# Fitting a nanobody to a helical face of a sigma-70 region 4 protein

How does a binder hold on to a surface where small, greasy side chains sit among charged and polar ones? It has to cover the nonpolar patches while giving buried polar groups something in exchange for the water they lose. That is the problem posed by this largely helical site on an RNA polymerase sigma-70 region 4 domain-containing protein from Hoylesella.

Target sequence: MDALTAEMHAVLMHLGQNPGCISHRMEHYIEHIFHLLPADHETIALQYFGIFGKTAVPLDRLAETNGYSLETMAMQIETDLRRLAVTPEWQMVRQLIQF

The binder is a 126-residue nanobody, starting as: EVQLVESGGGLVQPGGSLRLSCAASGRLFKIYSMAWYRQAPGKGRELVAGITSGGSTEYADSVKGRFTISRDNAKNTLYLQMNSLRPEDTAVYYCVALPVGVVSDLHSGYHLGSYWGQGTLVTVSS

Computed backbone of the complex, before any changes:
């Protein structure tokens, strides 16, 4: 993963493992960023991170459920994150988020 | 982007001590769990010690009571204090940053979004 995508990945993993670690306003803002993905991609990403009402699903189980190889599932998550990470919306999160 | 640079390795006699350091780059150090892995010649990489972002620690049975992991989030630094060193502790020691929050996940160093340093050699020999 490139650095910006990896940063976003780490933030979202932390959010999923530490509910309430950021303000409700920031959580709501991040949730809306995911609406920029196609609906099926959004659902898979939320399941991967275990955020916004989804229970975290291990990557291998997520791949199996969706009929993908582990490599393909990982590549979709990375590609979707890269797309979101470069948005003005995510750049605002990066500047304002505090843990 | 997390860059990890280990230091403090070297040659030491059995019974001696070393302190390994890992300098990390990036503003998100504190949300990563951190670990030390080691690889002896001809063997696979194994977890030595880990510390979660919340401060919980885990140790391999072979090092319990001898090694202490710690972190300083203000300095973006991970430490491993190694006491009572034995020849079987000879290995390349790697600093690892893992985007996980629980100690059980520290036993897999290959999580998506993990980072590895280049390693520092520790040789325990007379």
């Amino acid at each position: 993963m490139d650095a910006l995508t990896a940063e976003m990945h780490a933030v979202l993993m932390h959010l999923g493992q530490n509910p309430g670690c950021i303000s409700h306003r920031m959580e709501h803002y991040i949730e809306h960023i995911f609406h920029l993905l196609p609906a099926d991609h959004e659902t898979i990403a939320l399941q991967y991170f275990g955020i916004f009402g989804k229970t975290a699903v291990p990557l291998d189980r997520l791949a199996e459920t969706n009929g993908y190889s582990l490599e393909t599932m990982a590549m979709q998550i990375e590609t979707d994150l890269r797309r979101l990470a470069v948005t003005p919306e995510w750049q605002m999160v990066r500047q304002l988020i505090q843990f | 982007e997390v860059q990890l640079v280990e230091s403090g390795g070297g040659l030491v006699q059995p019974g001696g001590s070393l302190r390994l350091s890992c300098a990390a780059s990036g503003r998100l150090f504190k949300i990563y769990s951190m670990a030390w892995y080691r690889q002896a010649p001809g063997k696979g990489r194994e977890l030595v010690a880990g510390i979660t972002s919340g401060g919980s620690t885990e140790y391999a049975d072979s090092v319990k009571g001898r090694f202490t992991i710690s972190r300083d989030n203000a300095k973006n630094t991970l430490y491993l204090q190694m006491n009572s060193l034995r020849p079987e502790d000879t290995a390349v020691y790697y600093c690892v940053a893992l985007p996980v929050g629980v100690v059980s996940d520290l036993h897999s160093g290959y999580h998506l979004g993990s980072y590895w340093g280049q390693g520092t050699l520790v040789t325990v020999s007379s």

Numbering runs sequentially along each chain rather than following an antibody scheme. All structures and binding effects here are model predictions, so experiments might show something different. Each mutant is compared with its parent, the best design so far, and changes are always in the binder.

## 1. K30R, V100L, V102R

Problem: Would K30R in CDR1, with V100L and V102R in CDR3, strengthen the binder's grip?

Solution: No, predicted binding stays roughly where it was. K30 hydrogen-bonds to the backbone of target F99, whereas R30 only brushes that residue. L100 and R102 merely graze target Q17. Binder Y110 and L112 pick up some packing, without apparent net benefit. The starting design remains the parent.

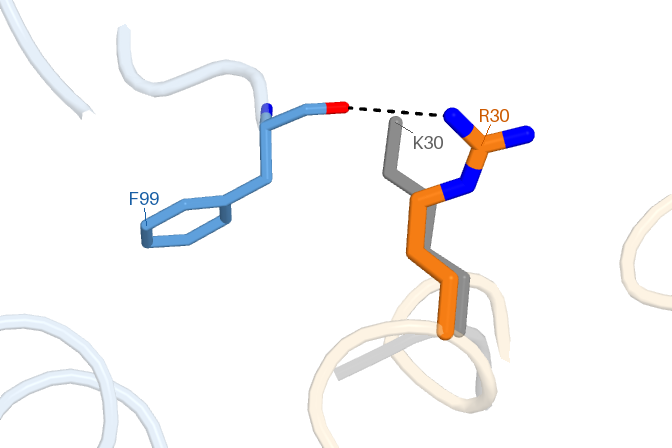
K30R beside target F99, with the old side chain gray, the new one orange and the target blue. The close-ups each come from a single predicted structure, whose polar contacts are dashed; only those that persist from model to model count as bonds in the text.

## 2. R27D, K30L, P99H

Problem: Does the R27D, K30L, P99H mutant bind less well than the parent?

Solution: Yes, far less well in the prediction, with no reliable placement on the target. In the parent, R27 forms a salt bridge with target E7, K30 bonds to target F99, and P99 rests against target H9 and M13. Reversing a charge or replacing the compact proline could each disrupt that arrangement.

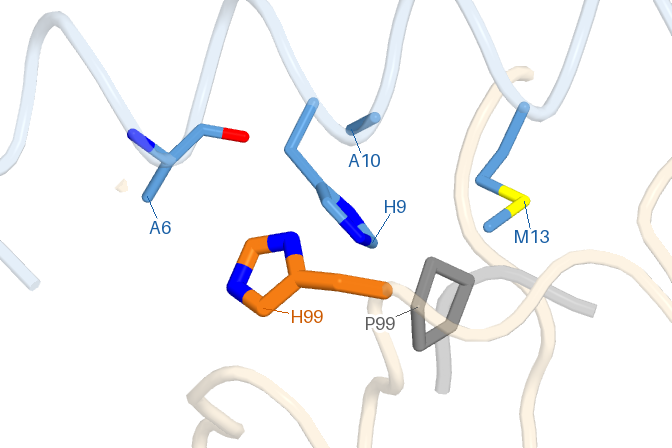
P99H with target A6, H9, A10 and M13.

## 3. R27D, K30I, V100N

Problem: Is the R27D, K30I, V100N mutant worth pursuing for binding?

Solution: No, it is predicted to bind worse. Binder position 27 sits near opposite charges, target E7 and R94. Arginine pairs with E7 and hydrogen-bonds to the R94 backbone, despite their like charges. Aspartate pairs with R94 but lacks that backbone bond and lies near E7, plausibly a poorer trade. I30 also loses the bond to target F99, while N100 stays peripheral.

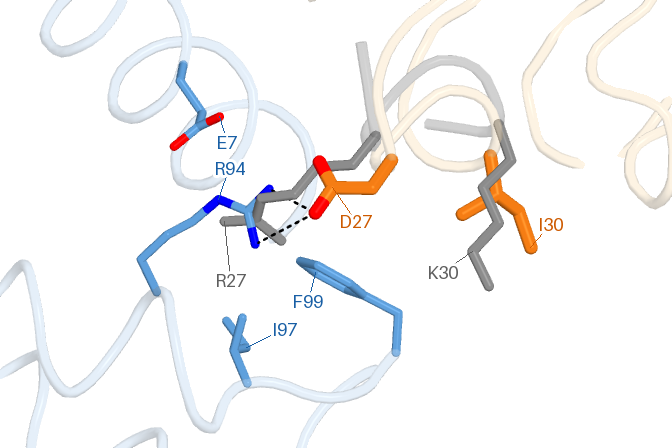
R27D and K30I with target E7, R94, I97 and F99.

## 4. V100Q, G101S, G113T

Problem: Would V100Q, G101S and G113T, all in CDR3, make a stronger or a weaker candidate?

Solution: Much weaker, the prediction suggests, and no dependable binding geometry emerges. The parent's G101 makes a backbone hydrogen bond to target Q17, while V100 and G113 hardly reach the target. Glycine allows backbone shapes that other residues resist, so losing it may distort the loop.

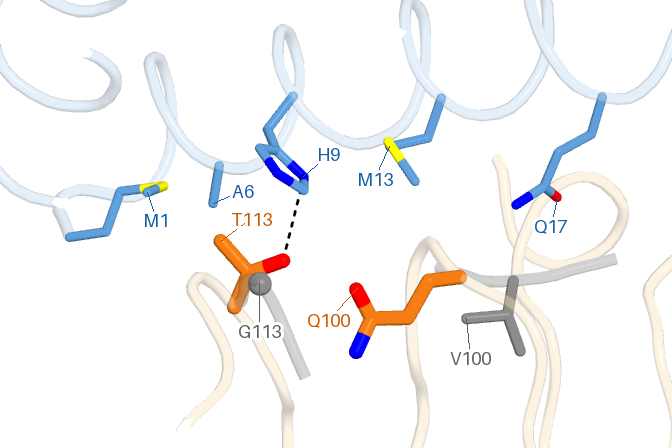
V100Q and G113T with target M1, H9, M13 and Q17.

## 5. K30F, I31G, V100Q

Problem: Is the K30F, I31G, V100Q mutant worse at binding than the parent?

Solution: Yes, it is predicted to be far worse, and its position is uncertain. In the parent's CDR1, I31 nestles against target A10, H14 and F99. Glycine would leave that space unfilled, a plausible cost, though the other changes may contribute.

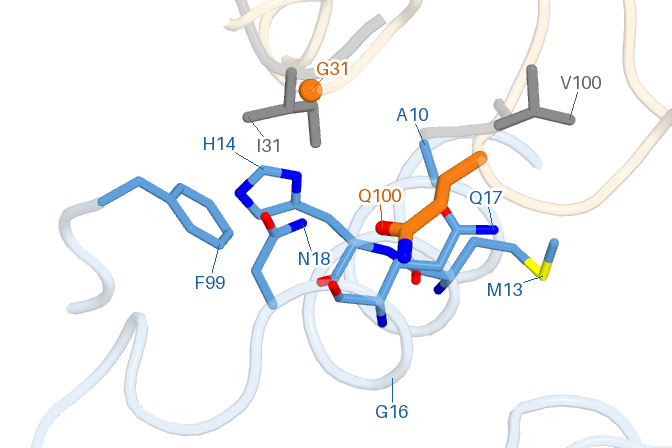
I31G and V100Q, laid onto the parent's pose, with target A10, H14, Q17 and F99.

## 6. I31Y, S53A, G101Y

Problem: Do I31Y, S53A and G101Y leave binding intact?

Solution: No, they severely impair predicted binding, leaving no convincing pose. Large tyrosines replace both the well-packed I31 and the tiny G101 beside target Q17, so crowding is a reasonable guess. S53, in CDR2, only skims target H14 in the parent.

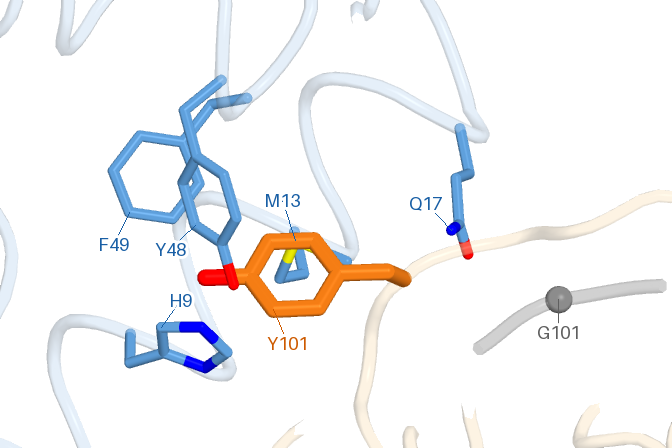
G101Y, laid onto the parent's pose, with target H9, M13, Q17, Y48 and F49.

## 7. P99R, L112T, Y115R

Problem: Would P99R, L112T and Y115R tighten the grip?

Solution: No, the modelled grip is much weaker, and the binder cannot be placed with confidence. In the parent, P99 covers target H9 and M13, L112 lies against target M1 and H9, and Y115 grazes target A6. Charged or polar replacements probably suit this methionine-flanked patch poorly.

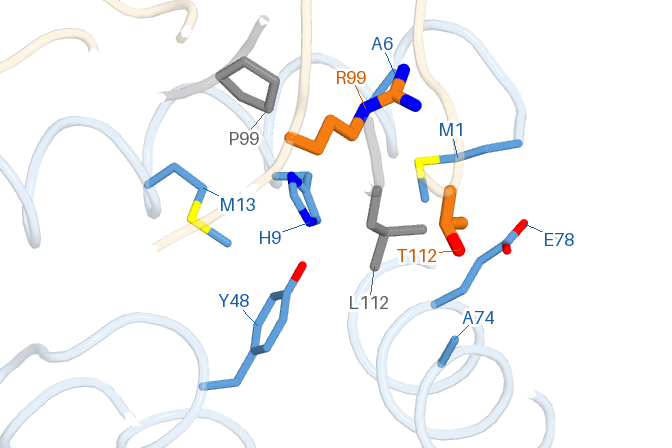
P99R and L112T with target M1, A6, H9 and M13.

## 8. V102R, H111F, G113Y

Problem: Does the V102R, H111F, G113Y mutant bind less well than the parent?

Solution: No, it is predicted to bind better. Y113 spreads across target M1, T5, A6, H9 and E78, and R102 now leans on target Q17. F111 makes no lasting contact. The added packing may outweigh losses that include G101's bond to target Q17, although no single change can take the credit. This mutant becomes the parent.

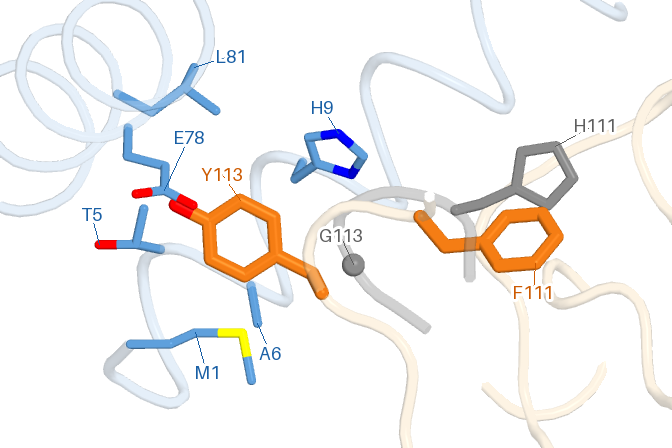
G113Y and H111F with target M1, T5, A6, H9 and E78.

## 9. I31L, L112F, Y113G

Problem: Is the I31L, L112F, Y113G mutant worth pursuing?

Solution: No, its computed binding is far worse. L31 keeps target V11, H14 and F99 but loses A10, suggesting that side-chain branching matters here. G113 gives up the tyrosine's packing. F112 reaches further than leucine, adding target M1, A74 and I77, yet that wider contact does not rescue the combination.

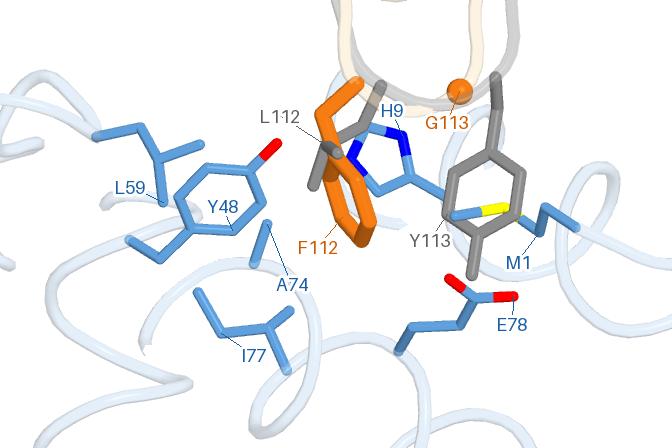
L112F and Y113G with target M1, H9, Y48, L59, A74 and I77.

## 10. R27K, K30L, Y115W

Problem: Would R27K, K30L and Y115W make a stronger or a weaker candidate?

Solution: Weaker, according to the prediction. K27 retains the positive charge but loses the salt bridge to target E7, perhaps lacking arginine's reach and forked tip. L30 touches target H14 and F99 without lysine's hydrogen bond, and W115 trades target M1 and A6 for A3. The whole pose shifts, and binder L28 loses its hold on target E7.

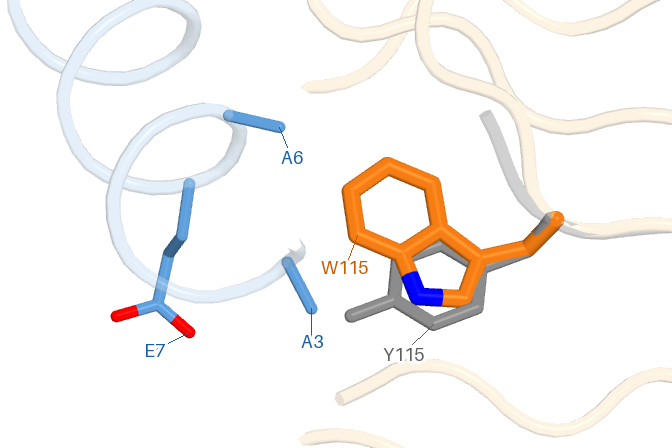
Y115W with target A3, A6 and E7, the parent laid onto the new pose.

## 11. K30R, G109P, Y113G

Problem: Is the K30R, G109P, Y113G mutant worse at binding than the parent?

Solution: No, it is predicted to be better. The tyrosine's packing disappears, but G101 regains its backbone bond to target Q17 and L112 returns to target M1. R30 preserves lysine's contacts with target F99. P109 has no stable contact and might stiffen CDR3, but the contacts alone do not explain the gain. All three changes carry forward.

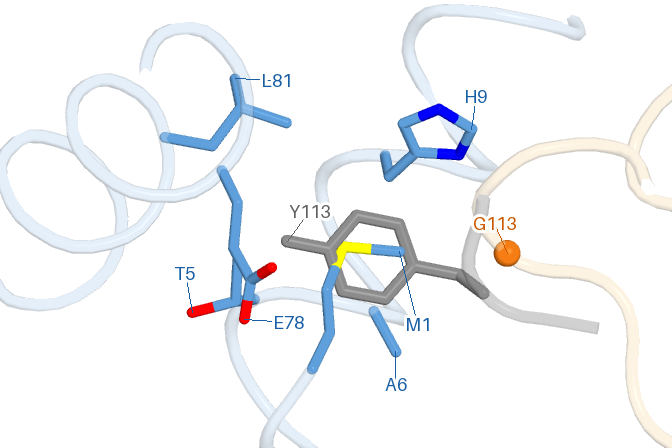
Y113G with target M1, T5, A6, H9 and E78.

## 12. L98I, V100L, S104D

Problem: Do L98I, V100L and S104D leave binding intact?

Solution: Yes, and they improve it in the prediction. L100 settles against target Q17, which valine only brushed. I98 and D104 make no steady contact, but binder D105 gains a hydrogen bond to target Q17 and F111 meets target M13, while P99 loses its packing against target H9. CDR3 may be sitting more favorably as a whole. This is the new parent.

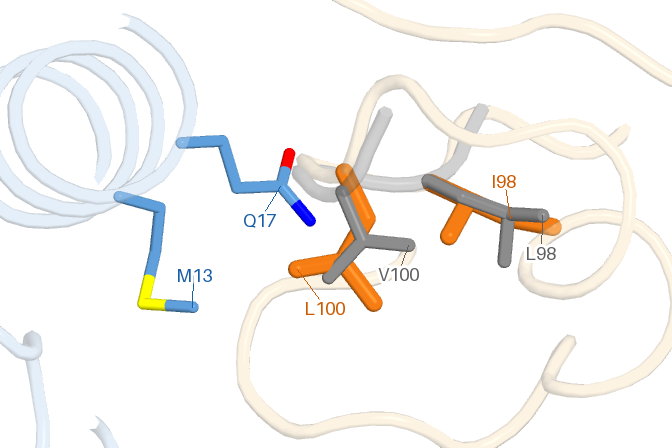
V100L and L98I with target M13 and Q17.

## 13. R27N, I31L, G113S

Problem: Would R27N, I31L and G113S strengthen the grip?

Solution: No, they greatly weaken the predicted grip, and no trustworthy pose remains. Neutral asparagine cannot reproduce R27's salt bridge to target E7, and leucine may fit less neatly than I31 against target A10, H14 and F99. G113 has little contact to lose, though serine could constrain the loop.

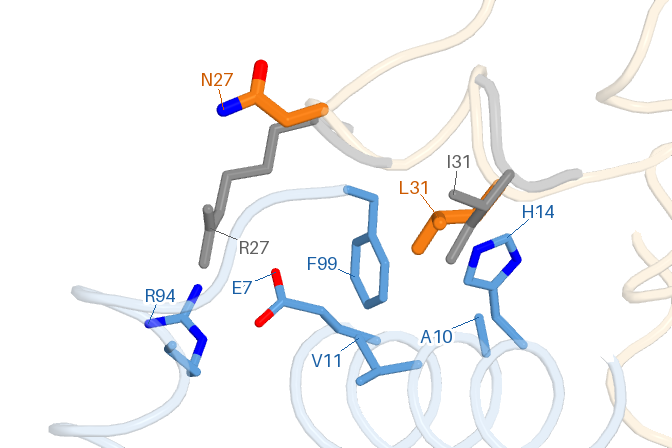
I31L and R27N, laid onto the parent's pose, with target E7, A10, H14, R94 and F99.

## 14. R27W, L28Y, R102N

Problem: Does the R27W, L28Y, R102N mutant bind less well than the parent?

Solution: Yes, far less well, as modelled. W27 lies against target E7, V11 and R94 but makes neither the salt bridge nor the backbone bond. Y28 leaves target E7 for V11, I97 and F99, and the shorter N102 scarcely reaches target Q17. Aromatic packing seems a poor substitute for the lost interactions.

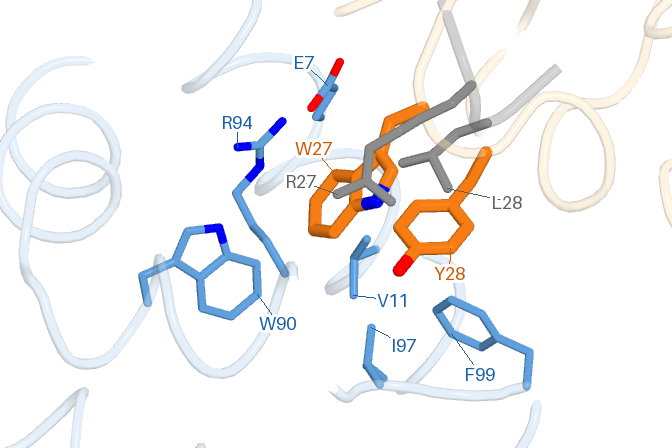
L28Y and R27W with target E7, V11, R94, I97 and F99.

## 15. Y32F, G101S, L112W

Problem: Is the Y32F, G101S, L112W mutant worth pursuing?

Solution: No, it is expected to bind far worse. F32 still covers target A10, and S101 keeps the backbone bond to target Q17 while adding a hydrogen bond to N18. W112 extends from target M1 to H9, Y48, A74, I77 and E78. These contacts do not explain the loss, though loop strain is one possibility.

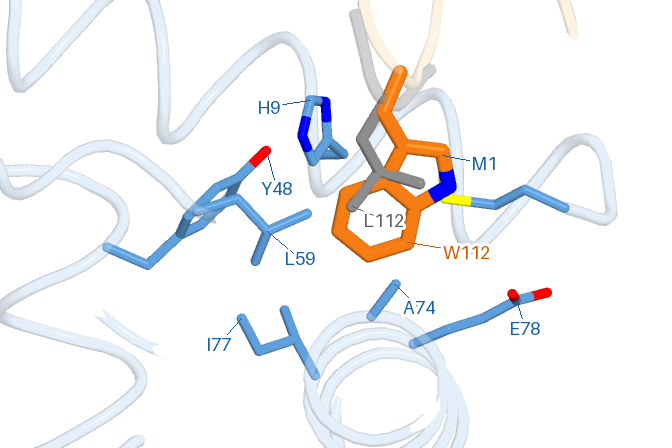
L112W with target M1, H9, Y48, A74, I77 and E78.

## 16. L28I, G101L, D105F

Problem: Would L28I, G101L and D105F make a stronger or a weaker candidate?

Solution: Much weaker in the prediction, with no clear placement. The parent's G101 and D105 both hydrogen-bond to target Q17. Phenylalanine cannot make aspartate's side-chain bond, and leucine may crowd the loop. I28 could also disturb the packing against target E7.

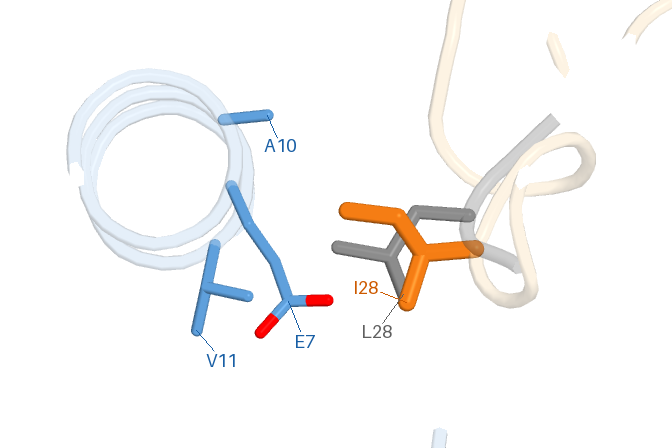
L28I with target E7, A10 and V11.

## What this target wants

The best design is mutant 12, predicted to bind far better than the start, with a confidently modelled interface. It carries K30R, L98I, V100L, V102R, S104D, G109P and H111F.

Final sequence: EVQLVESGGGLVQPGGSLRLSCAASGRLFRIYSMAWYRQAPGKGRELVAGITSGGSTEYADSVKGRFTISRDNAKNTLYLQMNSLRPEDTAVYYCVAIPLGRVDDLHSPYFLGSYWGQGTLVTVSS

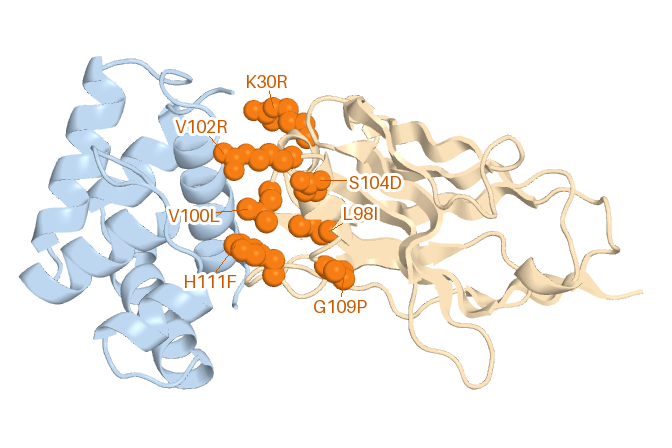
The final complex, with the target pale blue, the binder pale orange and side chains that differ from the start as orange spheres.

Because changes always come in groups, preferences at single positions are inferences. In CDR1, the predictions favor arginine at 27, pairing with target E7 and bonding to the R94 backbone. Beside it, they favor leucine at 28 against target E7, isoleucine at 31 against target A10, H14 and F99, and tyrosine at 32 over target A10.

In CDR3, they favor surrounding target Q17 with packing from L100 and R102 and hydrogen bonds from D105 and the G101 backbone. Nonpolar P99, F111 and L112 cover target A10, M13 and M1, respectively. Binder position 113 is less settled, since both tyrosine and glycine appear in improved designs.

The predictions disfavor combinations that replace R27, even with lysine, reshape I31, give G101 a side chain, or put polar residues at binder positions 99 or 112. Extra bulk also calls for caution: aromatics at binder positions 28 and 112 touch more of the target, yet the mutants carrying them are predicted to bind far worse.